# Fitting a helical minibinder to a HypC family chaperone

A phenylalanine on a β-strand, with two loop methionines nearby, marks a hydrophobic patch on the HypC/HybG/HupF family hydrogenase formation chaperone from *Mycobacterium* sp. This protein is our target, and a 68-residue minibinder meets it with its second and third helices. Every structure and binding outcome here comes from prediction rather than measurement.

Target sequence: MCLGIPGQVVRMLDGYNDQVALVDVVGEHRKVNVGMLPEETFAPGDWVIIHMGFVVEKTDKAGAEEAMAGLKLMGSGGGEPEGIN

Starting binder: SPDDDVEEVARLLDELVRAAREGEPDEFQDLVLEILQRLGPMSDPRSARIRRRTIAQIRELAREVLSQ

Predicted structure:
Amino acid sequence: MCLGIPGQVVRMLDGYNDQVALVDVVGEHRKVNVGMLPEETFAPGDWVIIHMGFVVEKTDKAGAEEAMAGLKLMGSGGGEPEGIN
Amino acid sequence: SPDDDVEEVARLLDELVRAAREGEPDEFQDLVLEILQRLGPMSDPRSARIRRRTIAQIRELAREVLSQ
């Protein structure tokens, strides 16, 4: 199963033909391609799910939190977290 | 120059196809960003067709990579 990485849009970037946004991913700003969702708009504060440098889904804060929880489970061996979710 | 950018985009697209087929996602990601950046200066009307086709090709290759 492939889990997406949650991020929060900072802004669209000039110079990439409207295909790239700057996205905050766990405290790091990264360039992320939004061209897979050509009918969507991306504004500061929007929540997204990222896979391999591409936005695959727009979501909300709750969806982003769910995705982060899933990644933490994988990072701790996919088992039961010890005191941290 | 415009001619150099067109030639380099074509070369980078060949490399992008290779990266997609060989399953090299970090290289694929870097190549996409470089291609898109070079397309930025190609804003004149002559370049519009090249830009549109290139973006569509990137999208199709990305679909293949993400489905693997």

Each round makes substitutions in the parent, the best binder so far, and compares the variant with it. The parent stays unless a variant improves on it.

## Around the target's Y16 and N17 loop

Round 1 combines R51Y and I55Y on helix 3. Against the target, this variant is predicted to perform far worse than the parent. Binder R51 originally hydrogen-bonds to target N17, while I55 rests against target Q19. The variant has no reliable pose, so neither tyrosine can be singled out.

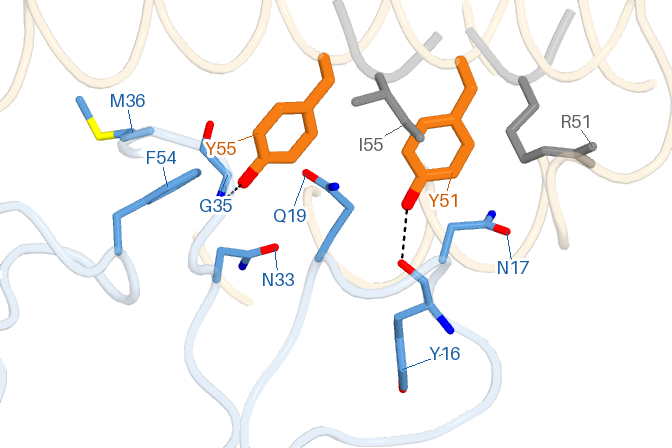
R51Y and I55Y near target N17 and Q19, with old side chains in gray, new ones in orange and target residues in blue. In every panel, a dashed line is a polar contact in that particular model; only those that persist from model to model count as bonds in the text.

Round 2 tries L36A on helix 2. Its computed interface is likely far worse than the parent's. The leucine lies against target Y16 and Q19, and with alanine the binder cannot be placed confidently. A lone methyl group is probably too small to fill that space.

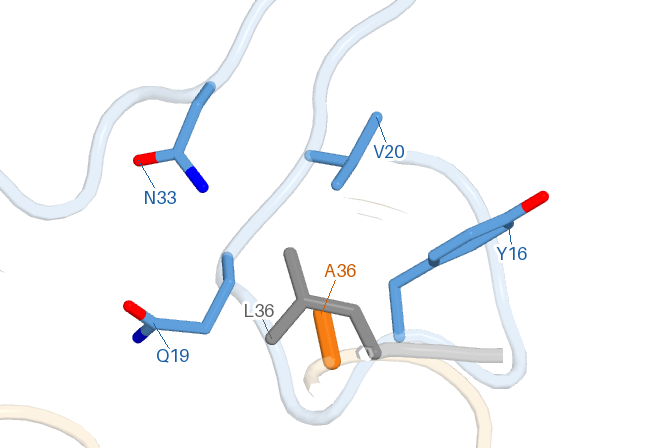
L36A beside target Y16, Q19 and V20.

## Beside the target's M52

Round 3 introduces L66Q on helix 3. With it, the binder is expected to bind much less tightly. Leucine touches target M36, H51 and M52. Glutamine adds hydrogen bonds to the H51 side chain and backbone but loses M52, and binder R51 loses its bond to target N17. The new polar contacts apparently cannot replace hydrophobic packing.

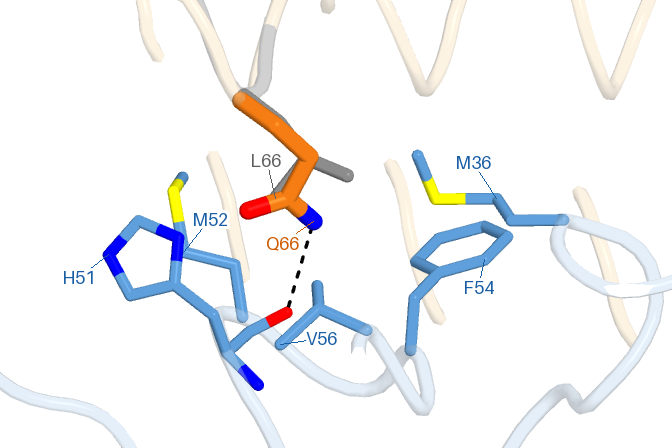
L66Q among target M36, H51, M52 and F54.

Round 4 makes the neighboring substitution V65L. This variant is predicted to perform better than the parent. Both side chains touch target M52, but the longer leucine may fit it more snugly. Elsewhere, binder Q29 gains a hydrogen bond to the target G53 backbone and contact with F54, while binder R59 reaches target P38. V65L is carried forward.

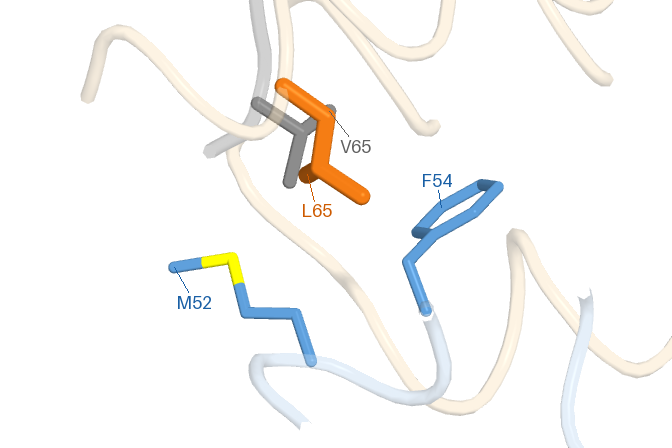
V65L with target M52 and F54.

## Along the middle of both helices

Round 5 tests L33F on helix 2. The modelled interface is likely better than the parent's. Phenylalanine meets the same target residues as leucine, Y16, V20 and K31, and its broad ring plausibly covers their nonpolar surfaces more fully. Binder Q29 gains a hydrogen bond to target N33 and binder R59 touches target M36, though binder L66 leaves target H51. L33F joins the parent.

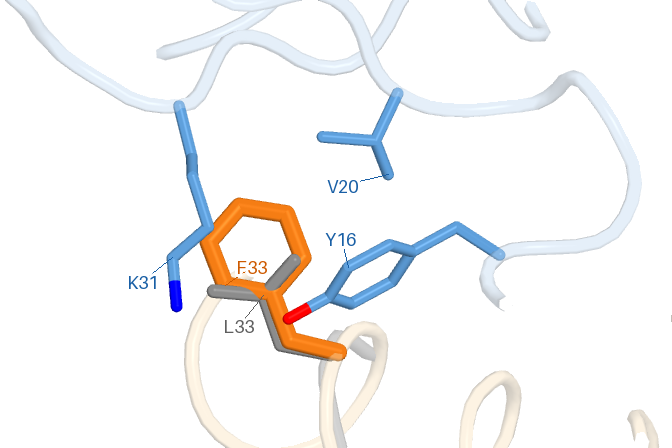
L33F against target Y16, V20 and K31.

Round 6 places I55R on helix 3. Binding is expected to be much weaker. Isoleucine contacts target N17 and Q19, whereas arginine lies against M36 and P38. Hydrogen bonds to target N17, N33 and G35 disappear, suggesting that the long, charged side chain disturbs how both helices sit.

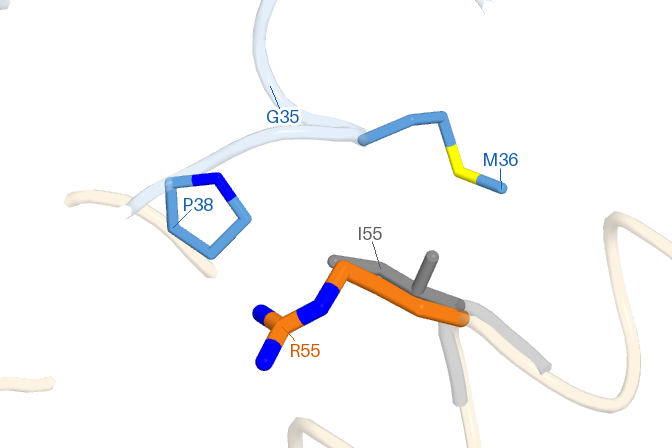
I55R near target G35, M36 and P38, with the old binder laid onto the new pose.

Round 7 tries A62R. The variant is predicted to fare far worse than the parent. Alanine tucks against target M36 and F54, and the arginine version yields no dependable pose. This hydrophobic spot probably has little room for a large, charged group.

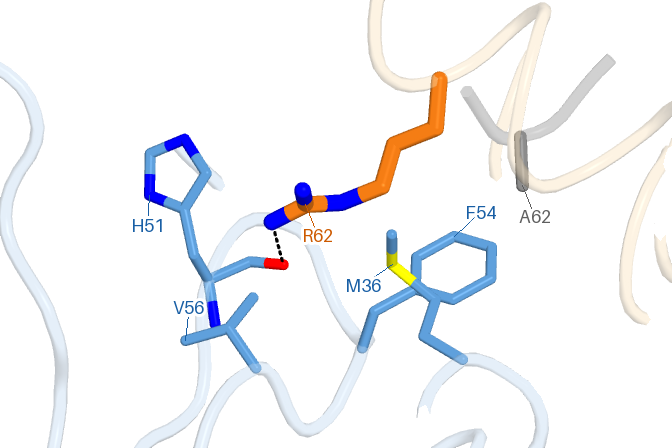
A62R beside target M36, H51 and F54.

## The start of helix 2

Round 8 introduces P25N. Its computed interface is likely far poorer than the parent's. Asparagine keeps proline's contact with target M52, but binder Q29 loses its hydrogen bond to target N33. Proline's rigid ring may help set the geometry of this end of the helix.

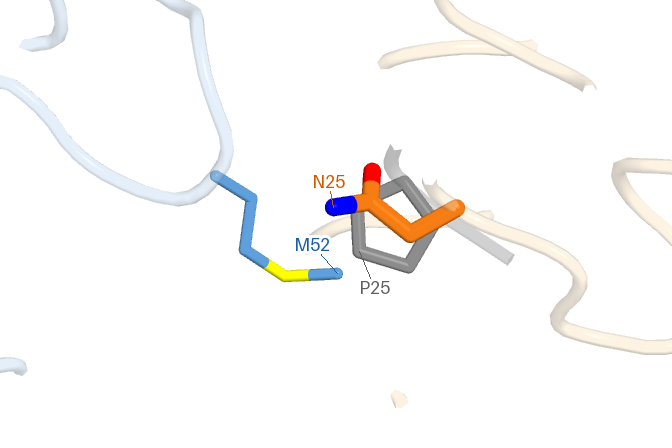
P25N next to target M52.

Round 9 makes D26N. The binder is expected to bind about as tightly as before. Neither side chain holds a lasting contact with the target, which may be why removing the charge matters little. The parent keeps D26.

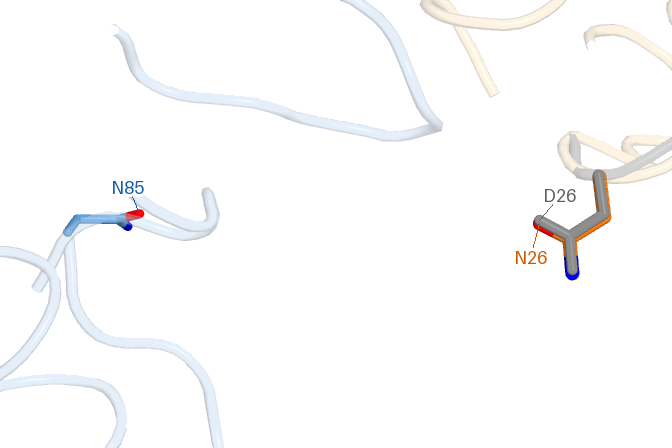
D26N with target N85.

## Across the face of the helix pair

Round 10 tests R51Y alone. Against the target, it is predicted to perform worse than the parent. Tyrosine touches target N17, as arginine does, but N17 loses both its contact with binder I55 and its hydrogen bond to the binder's L36 backbone. The stiff ring may unsettle this loop's fit.

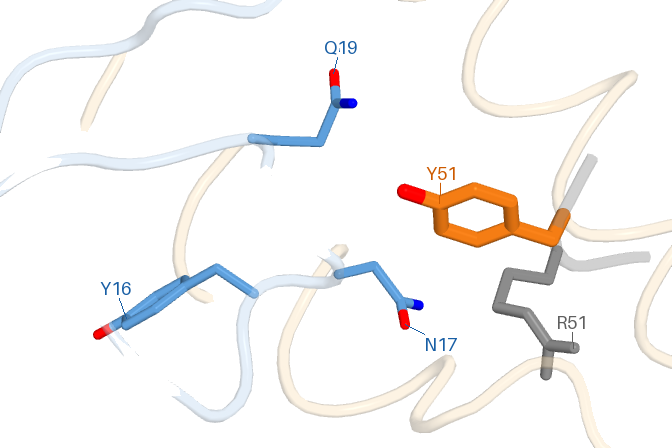
R51Y near target Y16, N17 and Q19.

Round 11 tries R59L. The modelled interface is likely far worse than the parent's. Arginine hydrogen-bonds to the target G35 backbone and leans on M36. Leucine touches both residues but cannot supply that bond, and binder Q29's bond to target N33 also goes. Packing alone seems insufficient here.

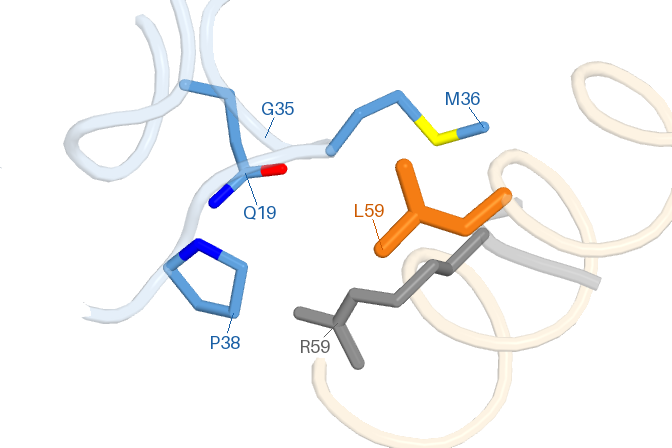
R59L beside target G35, M36 and P38.

Round 12 pairs V32I with L65N. The binder is expected to bind far less tightly. In the parent, V32 only grazes target N33, while L65 rests on target M52. No trustworthy pose emerges for the variant. A polar residue beside methionine is a plausible cost, but its effect cannot be separated from the added bulk at position 32.

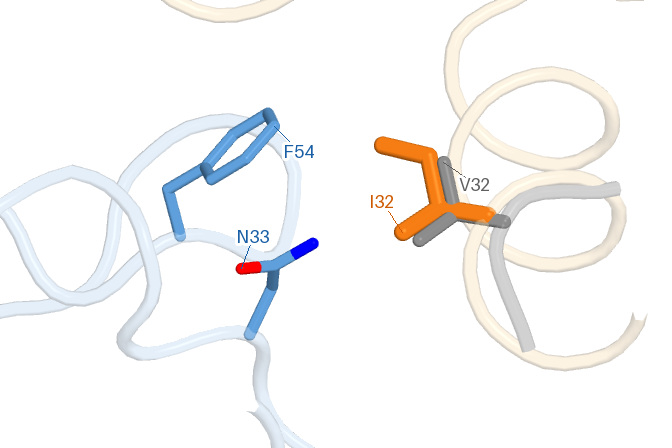
V32I near target N33 and F54, with the variant laid onto the earlier design's pose.

Round 13 combines Q29N and R63N. This variant is predicted to do worse than the parent. Glutamine hydrogen-bonds to target N33 and the backbones of M52 and G53, and lies against G53 and F54. The shorter asparagine keeps only the M52 bond. Binder position 63 still touches target M36, but binder R59 and A62 no longer do. Lost reach at 29 could explain this, though neither substitution is tested alone.

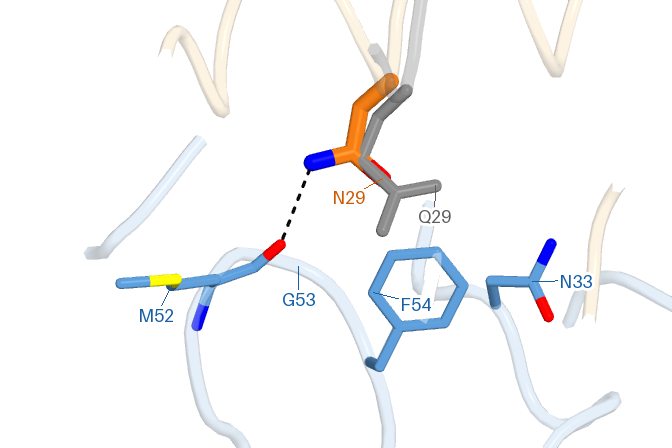
Q29N among target N33, M52, G53 and F54.

## The nonpolar side chains of helix 2

Round 14 tests P25V. Its computed interface is likely much worse than the parent's. Valine touches target M52 just as proline does, so the contacts do not explain the drop. Since polar and nonpolar replacements both fare badly, proline's backbone constraint may be what matters.

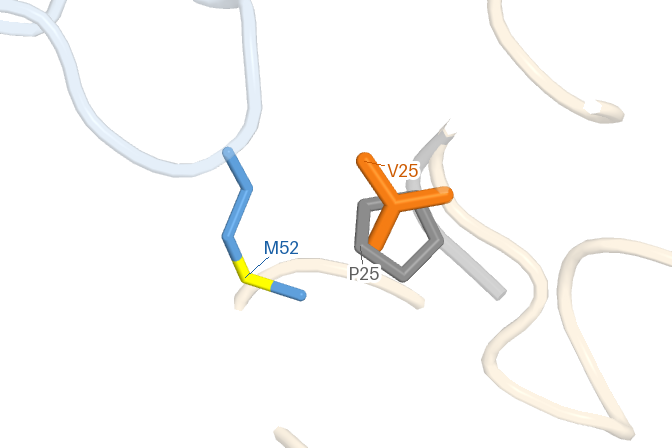
P25V next to target M52.

Round 15 joins F33M with R51Y. Much weaker binding is expected. Methionine retains the ring's contacts with target Y16, V20 and K31, and tyrosine still touches target N17, although binder I55 no longer does. The setback exceeds that of R51Y alone, suggesting that a flexible chain at 33 serves less well than an aromatic ring.

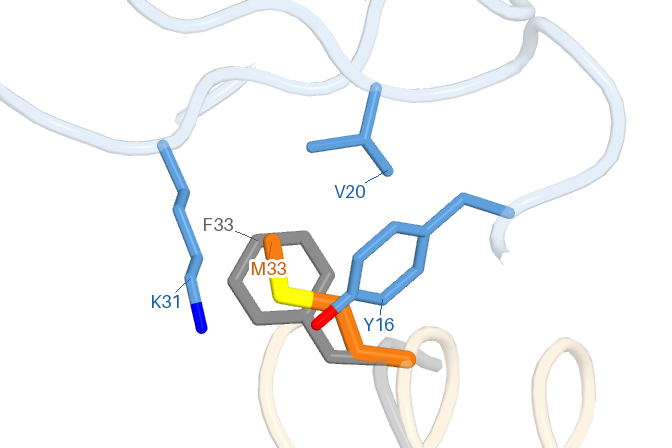
F33M against target Y16, V20 and K31.

Round 16 introduces L36E. The variant is predicted to perform far worse than the parent. Leucine nestles against target Y16 and Q19, with its backbone bonded to N17, whereas glutamate leaves the pose uncertain. Together with L36A, this suggests a need for both bulk and nonpolar character.

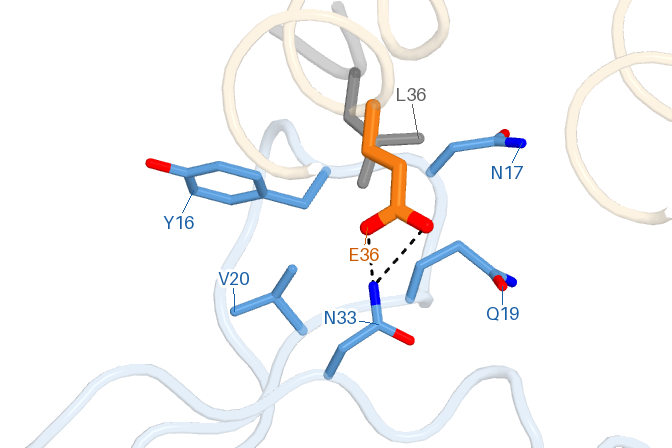
L36E beside target Y16, N17 and Q19.

## Facing the target's Q19 and its surroundings

Round 17 pairs I55D with A62V. The modelled interface is likely far worse than the parent's. Aspartate trades isoleucine's packing against target N17 and Q19 for a hydrogen bond to Q19, while valine keeps alanine's contacts with target M36 and F54. Binder Q29 loses its bonds to target N33 and M52 and its packing against G53. Either substitution could be responsible.

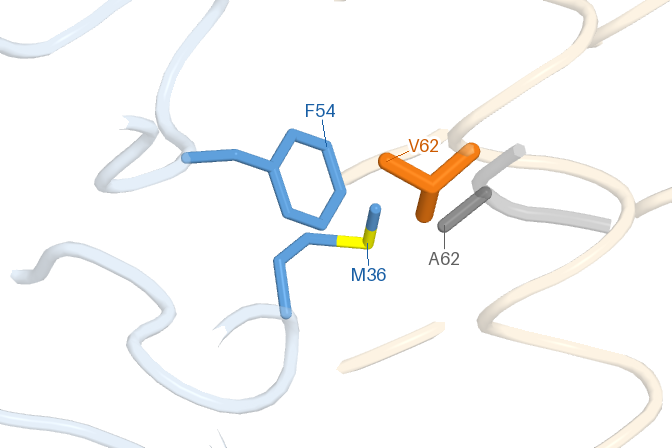
A62V with target M36 and F54.

Round 18 pairs I55D with G40D on helix 2. With these, the binder is expected to bind more tightly. Glycine only brushes target N17, but D40 touches G15 and hydrogen-bonds to the N17 backbone. Binder D55 again bonds to target Q19, and binder L66 regains target H51. Short polar side chains appear to suit this edge, although neither earns the credit alone. In hindsight, A62V may have been the liability in round 17, or G40D may offset a cost of I55D. Both aspartates are kept.

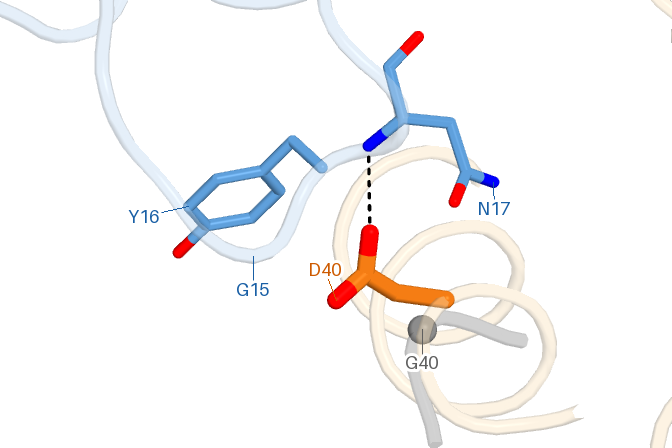
G40D beside target G15, Y16 and N17.

## The whole interface

The best design carries L33F, G40D, I55D and V65L. It is predicted to bind far better than the starting binder, and its interface is modelled with confidence.

Final binder: SPDDDVEEVARLLDELVRAAREGEPDEFQDLVFEILQRLDPMSDPRSARIRRRTDAQIRELARELLSQ

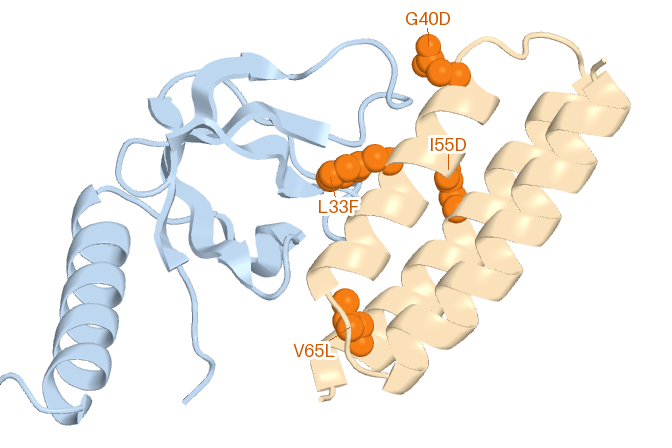
The final complex, with the target in pale blue, the binder in pale orange and side chains that differ from the start as orange spheres.

The predictions favor a binder that covers two hydrophobic patches. Around target M36, M52 and F54, the binder supplies F28, a rigid proline at 25, a small alanine at 62 and leucines at 65 and 66. Around target Y16, the models prefer an aromatic ring at binder position 33 and leucine at 36, with binder Q37 adding a hydrogen bond.

They also favor polar side chains of suitable reach: glutamine at 29 to span target N33 and the M52 and G53 backbones, arginines at 51 and 59, and aspartates at 40 and 55, taken together, facing target N17 and Q19.

On these predictions, avoid replacing binder P25, shrinking or charging L36, putting a polar group at 66, or placing arginine at 55 or 62. Treat a new hydrogen bond with caution when it costs packing in a hydrophobic patch, and check binder Q29's bonds even after a distant substitution.